Reshaping a nanobody against a PapB/FocB family regulator

The surface this nanobody covers is mostly helical, with a few loop residues, and mixes glutamates with hydrophobic and basic side chains. It belongs to a PapB/FocB family fimbrial expression transcriptional regulator from Edwardsiella, possibly a single domain of it. All structures and binding effects here are computed, not measured.

Target: MNENRLSDRKHIDRFLYPGKVPIEHFEMLVELSGIRSKRVIMALERYLVGGEKRKTLCETNAVSLSYFSVKLKQLHNCSVLVMKLCPYYDFSLAKNKNDK

Starting nanobody: QVQLQESGGGLVQAGGSLRLSCAASGSTSDIYRYGWYRQAPGKEREQVAGITLDSFANYADSVKGRFTISRDNDTVYLQMNSLKPEDTAVYYCAARHTPYYVYGGSYDYWGQGTQVTVSS

Backbone model:
């Protein structure tokens, strides 16, 4: 019954919540997104994995706030699309494991 | 062409400390990130800590505040404090050339692992 308090949290596991994205998850999203600039990838990592503030990380990494925002949106869109793809790849295909 | 060699593992009592070292050799100039991973019996390998060429460090929640990753040239360290029995695992040093996932793993390098055992 207390799951409702946990579900009230924004960006639980399914969203790119700053500071809460595991590094391997982040690396896969970067691969899917096609983003290859090391400078912007470092800024995105500091934000999503490290939880640093947008202004600070953009100044430190010499990335404009507008460019950072465009690329952050790109990662978010990739994450949303992955979630929408899940019904096509998940347990309906994995039901063969139950044949044992 | 990167070789990684871990050292510093062993048996330690709960609450104790260990320092792991990872010596990297070969074509190390293009490495973007070093990492420490661990795998306990029956569990999937998980990242413990990572450090970029700019010395930005990240940690798994389970070790944050207790473990510290650092780098001195081609040697990477993991200082493990306040060790718990659940930290018992084989610890692997890893390196990769890219800040993103590469299918097939052609740019990921792994050491042979060093055992860490934490007794209660």
């Amino acid at each position: 019954m207390n799951e409702n308090r946990l579900s009230d949290r924004k960006h639980i596991d399914r969203f790119l919540y700053p500071g809460k994205v595991p590094i391997e998850h982040f690396e896969m999203l970067v691969e899917l997104s096609g983003i290859r600039s090391k400078r912007v990838i470092m800024a995105l990592e500091r934000y999503l994995v490290g939880g640093e503030k947008r202004k600070t990380l953009c100044e430190t990494n010499a990335v404009s706030l507008s460019y950072f925002s465009v690329k952050l949106k790109q990662l978010h869109n990739c994450s949303v699309l992955v979630m929408k793809l899940c019904p096509y790849y998940d347990f309906s295909l994995a039901k063969n494991k139950n044949d044992k | 062409q990167v070789q990684l060699q871990e050292s510093g593992g062993g048996l330690v009592q709960a609450g104790g400390s260990l320092r792991l070292s990872c010596a990297a050799s070969g074509s190390t100039s293009d490495i973007y990130r070093y990492g420490w991973y661990r795998q306990a019996p029956g569990k999937e390998r998980e990242q413990v800590a990572g450090i970029t060429l700019d010395s930005f460090a990240n940690y798994a929640d389970s070790v944050k505040g207790r473990f510290t990753i650092s780098r001195d040239n081609d040697t990477v360290y993991l200082q493990m404090n306040s060790l718990k029995p659940e930290d018992t695992a084989v610890y692997y040093c890893a390196a990769r050339h890219t800040p993103y996932y590469v299918y097939g793993g052609s740019y990921d390098y792994w050491g042979q692992g060093t055992q860490v055992t934490v007794s209660s």

Numbering runs sequentially along each chain, with no antibody scheme. Each candidate substitutes nanobody residues in the current lead and is compared with that lead.

Problem: Is L53S/Y101I something I'd regret ordering?

Solution: No, predicted binding improves, and it becomes the current lead. In CDR2, S53 hydrogen-bonds to target K38, where leucine had no steady contact. In CDR3, I101 trades tyrosine's packing on target M28 and backbone bond to E27 for packing on E27. Either substitution could be responsible.

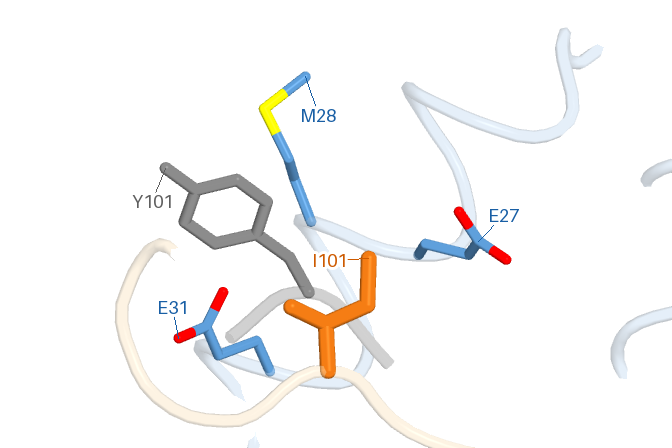
Y101I beside target E27, M28 and E31, with the old side chain gray, the new one orange and target residues blue. Only one of the repeated predictions is pictured each time, with dashes for its possible hydrogen bonds; the description keeps to bonds found in a majority of the models.

Problem: What is the predicted effect of T52R/S106H?

Solution: Positive, and both are kept. T52 in CDR2 only grazes target M42 and E45. Arginine packs on M42, hydrogen-bonds to its backbone and forms a salt bridge with E45, despite target R46's like charge nearby. Neither residue at 106 makes steady contact here, so R52 is the likelier contributor.

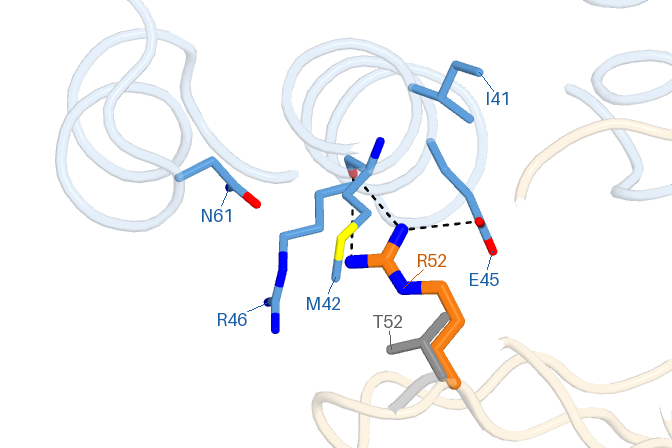
T52R with target M42, E45 and R46.

Problem: Is I101A/G105R predicted to bind more strongly?

Solution: Yes, and it takes the lead. A101 keeps the packing on target E27, M28 and E31 and adds a backbone hydrogen bond to E27. Position 105 has no steady contact before or after. Elsewhere, nanobody Y37 and H106 reach target E24, while P99 leaves target K38 and Y100 trades target I41 for V30.

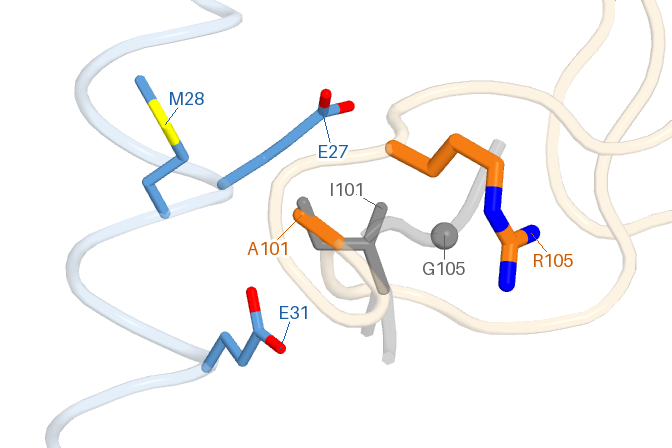
I101A/G105R with target E27, M28 and E31.

Problem: Does binding survive R52L intact?

Solution: No, it is predicted to weaken, so arginine stays. Leucine still packs on target M42 and E45 but loses the hydrogen bond and salt bridge. Those polar contacts apparently outweigh any repulsion from target R46.

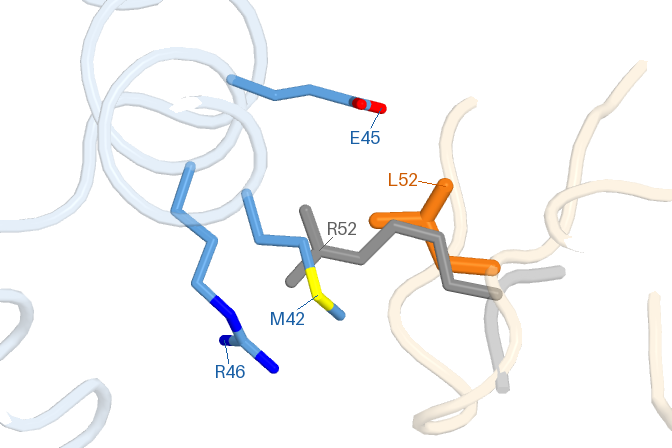
R52L with target M42, E45 and R46.

Problem: Does F56W/Y103H weaken or strengthen the modelled grip?

Solution: Neither, and the lead stands. In CDR2, the larger W56 adds packing on target V49 and a hydrogen bond to E52, but nanobody D54 loses its salt bridge to target R46, perhaps offsetting the gain. H103 keeps the backbone bond to target E31.

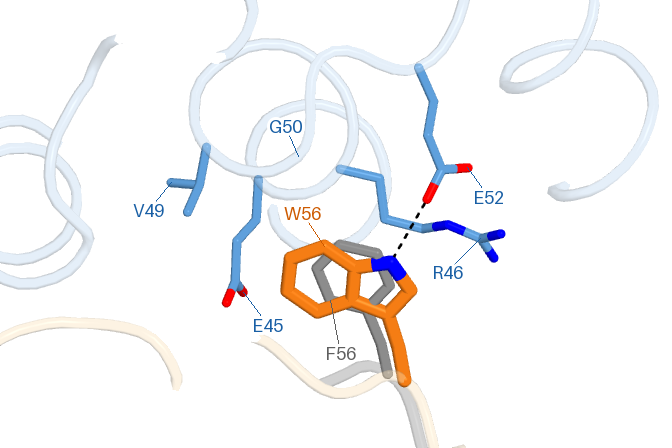
F56W with target E45, R46, V49, G50 and E52.

Problem: Does D54F/Y103R improve on the current lead?

Solution: No, predicted binding declines sharply, and no reliable pose emerges. Phenylalanine cannot supply D54's salt bridge to target R46, and R103 replaces an aromatic residue whose backbone binds target E31. The blame cannot be divided.

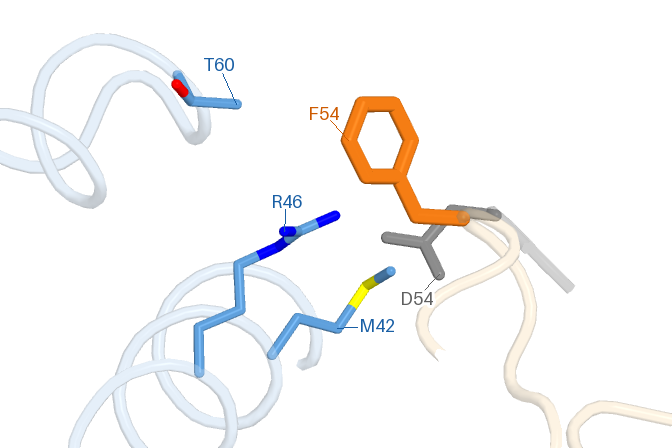
D54F laid onto the earlier pose, with target M42 and R46.

Problem: Would I regret ordering A101I?

Solution: No, predicted binding improves greatly, making this the current lead. Isoleucine gives up the backbone bond to target E27 but packs on E27, M28 and E31, plausibly filling the space better. Nanobody P99 regains target K38, and Y100 returns from target V30 to I41. This reversal suggests that the earlier I101A/G105R gain came from R105, though its contacts do not explain why.

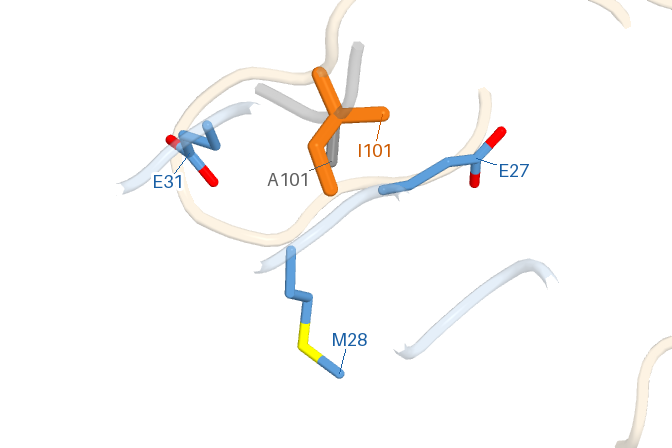
A101I with target E27, M28 and E31.

Problem: What does Y32R/F56L do to predicted binding?

Solution: The effect is strongly negative, with no dependable pose. Two aromatic rings go: Y32 in CDR1, which lies on target K38 and M42, and F56, which lies on target E45 and R46. Arginine may also be repelled by K38.

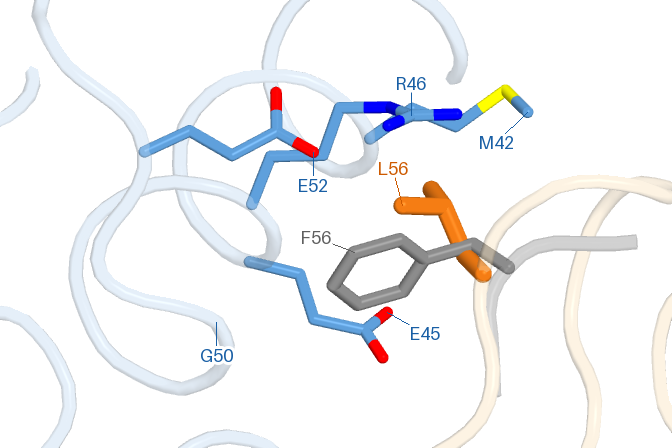
F56L laid onto the earlier pose, with target E45 and R46.

Problem: Is Y32E/Y103R expected to bind more strongly?

Solution: No, far more weakly, and the pose shifts. Glutamate might seem a natural partner for target K38, yet E32 makes no steady contact. R103 loses the backbone bond to target E31 and merely brushes M28.

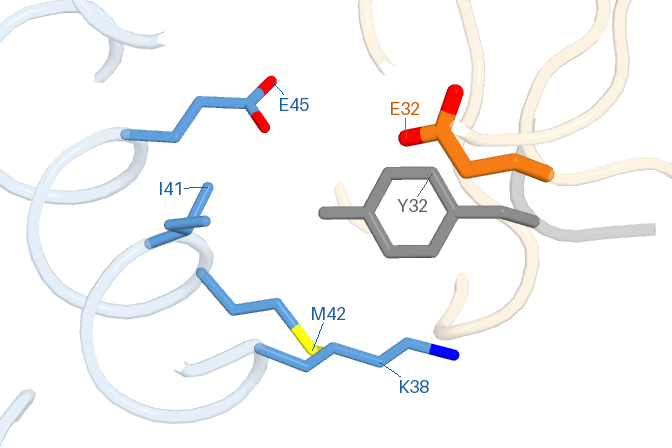
Y32E with target K38, I41, M42 and E45.

Problem: Does binding come through Y32N/H106Y intact?

Solution: No, it weakens greatly in the model. The shorter N32 scarcely reaches target K38 and M42. In the lead, H106 in CDR3 packs on target E24 and hydrogen-bonds to E27. Tyrosine packs more broadly, reaching M28, but lacks that bond.

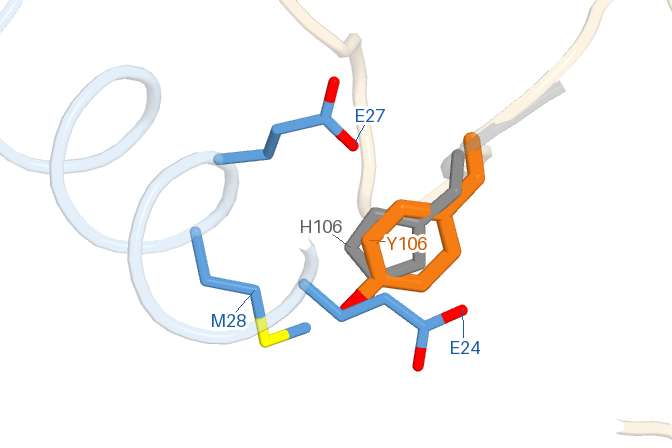
H106Y with target E24, E27 and M28.

Problem: Does P99D/I101V loosen or tighten the predicted grip?

Solution: It loosens it a great deal. P99 in CDR3 rests on target K38 and I41, which aspartate hardly reaches. Valine, one carbon smaller than isoleucine, keeps target E27 but loses M28 and E31. Both losses of nonpolar packing probably matter.

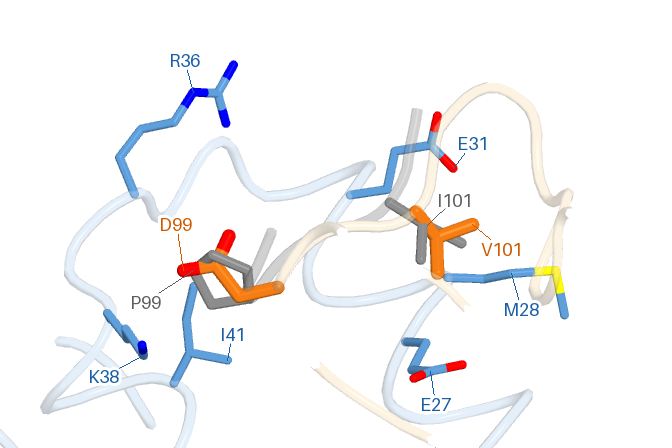
P99D/I101V with target E27, M28, E31, K38 and I41.

Problem: Compared with the current lead, does F56L/G104R bind better?

Solution: No, predicted binding falls steeply, and the pose is uncertain. Leucine removes the ring lying on target E45 and R46. G104 hydrogen-bonds to target E31 through its backbone, and a side chain there may disturb the loop.

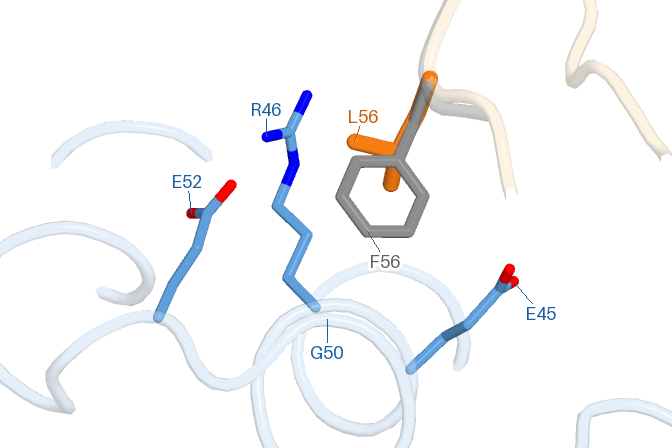
F56L laid onto the earlier pose, with target E45, R46, G50 and E52.

Problem: Is R33Y/H106R an order I'd regret?

Solution: Probably, as predicted binding gets much worse. R33 in CDR1 packs on target I23 and forms salt bridges with E27 and E45, whereas tyrosine only skims I23 and E27. R106 gains salt bridges to target E24 and E27, but these apparently cannot compensate, and framework residues Y37 and Q47 lose their hydrogen bonds to target E24.

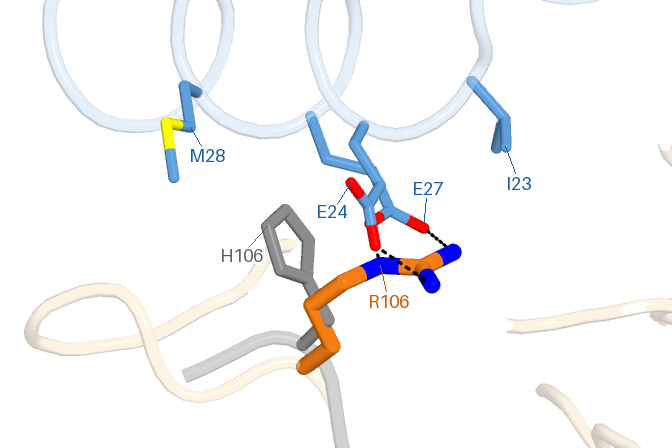
H106R with target I23, E24, E27 and M28.

Problem: What is the computed effect of Y32S?

Solution: Strongly negative, with no trustworthy pose. This substitution isolates position 32. Serine keeps a hydroxyl but has no ring, suggesting that tyrosine's broad packing on target K38 and M42 is what counts.

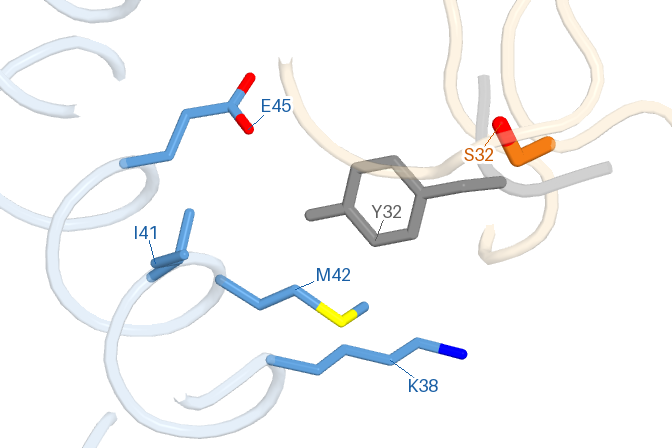
Y32S with target K38, I41, M42 and E45.

Problem: Is D54E/G104D predicted to bind more tightly?

Solution: No, much more weakly, and it finds no settled pose. E54 preserves the charge that pairs with target R46 but adds length. D104 puts an acid near target E31, where repulsion is plausible. Either could be at fault.

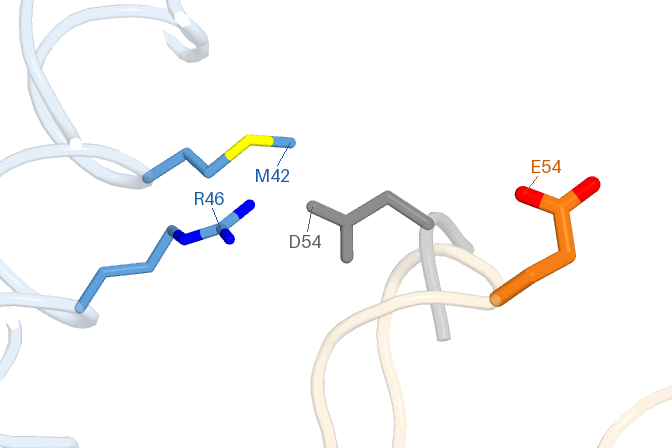
D54E with target M42 and R46.

Problem: Does Y32I/H106E leave binding intact?

Solution: No, the predicted loss is large. I32 holds target K38 but loses M42. E106 makes no steady contact, plausibly repelled by target E24 and E27, and the framework's hydrogen bonds to E24 disappear.

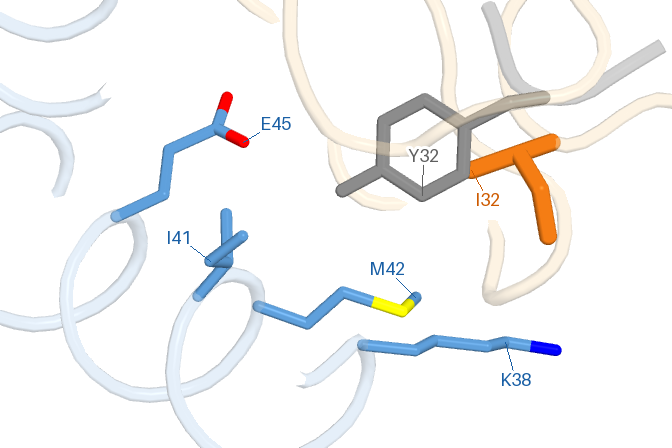
Y32I with target K38, I41, M42 and E45.

Problem: Does Y103F weaken or strengthen the computed grip?

Solution: Neither, so tyrosine stays. The hydrogen bond to target E31 comes from the nanobody's backbone and survives, making the hydroxyl look dispensable.

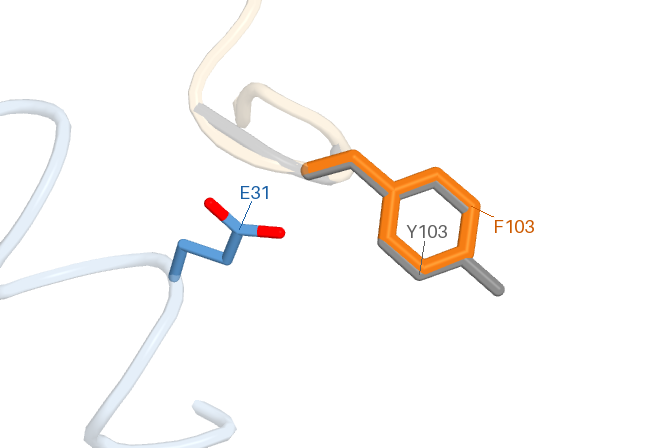
Y103F with target E31.

Problem: Does Y100R outdo the current lead?

Solution: No, predicted binding is on a par, and it is not adopted. Arginine keeps tyrosine's packing on target R36 and I41 and adds hydrogen bonds to the backbone of target E31 and I35. The like charge of R36 may cancel that benefit.

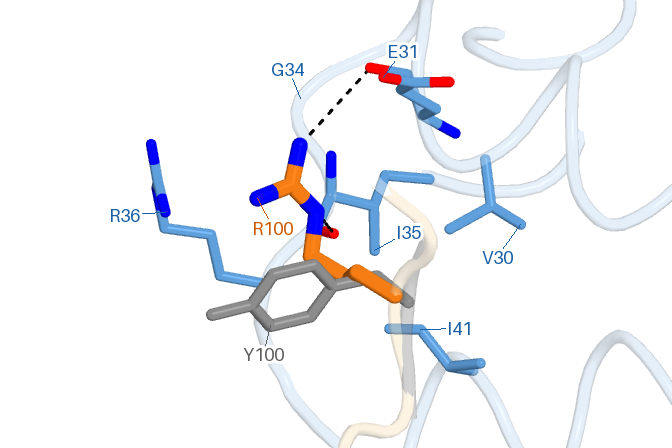
Y100R with target E31, I35, R36 and I41.

Problem: Would ordering R33Y/N58Y leave me with regrets?

Solution: Probably, since predicted binding drops sharply and no convincing pose remains. R33's salt bridges to target E27 and E45 are removed, and a bulky ring replaces N58, the CDR2 residue against target I23. Both candidates with Y33 fare badly, which points to the lost arginine without isolating it.

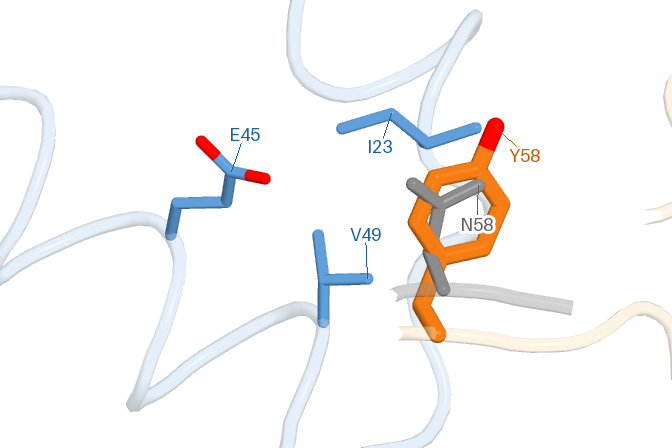
N58Y with target I23, E45 and V49.

The best design overall is the lead established by A101I. It carries T52R/L53S/Y101I/G105R/S106H, has a confidently modelled interface and is predicted to bind far better than the start.

Final nanobody: QVQLQESGGGLVQAGGSLRLSCAASGSTSDIYRYGWYRQAPGKEREQVAGIRSDSFANYADSVKGRFTISRDNDTVYLQMNSLKPEDTAVYYCAARHTPYIVYGRHYDYWGQGTQVTVSS

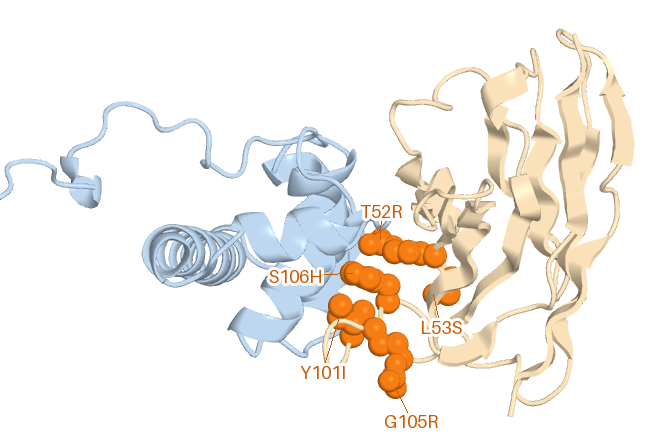
The final complex, with the target pale blue, the nanobody pale orange and side chains that differ from the start as orange spheres.

The predictions favor a binder that meets this target's glutamates with positive charges and hydrogen bonds. Nanobody R33, R52 and R96 pair with target E27 and E45, while Y37, Q47 and H106 gather around target E24. The nanobody's backbone at 103 and 104 binds target E31, and D54 answers target R46. R105 also appears helpful, without steady contact.

For packing, they favor nanobody Y32 on target K38 and M42, I101 on target E27, M28 and E31, P99 on target K38 and I41, and an aromatic at 56 over target E45 and R46. Position 103 accepts phenylalanine, and 100 accepts arginine. The clearest things to avoid are losing the ring at 32, leucine at 52 and alanine at 101. Paired substitutions also caution against replacing R33, D54, P99, G104 or H106, and against leucine at 56 or arginine at 103.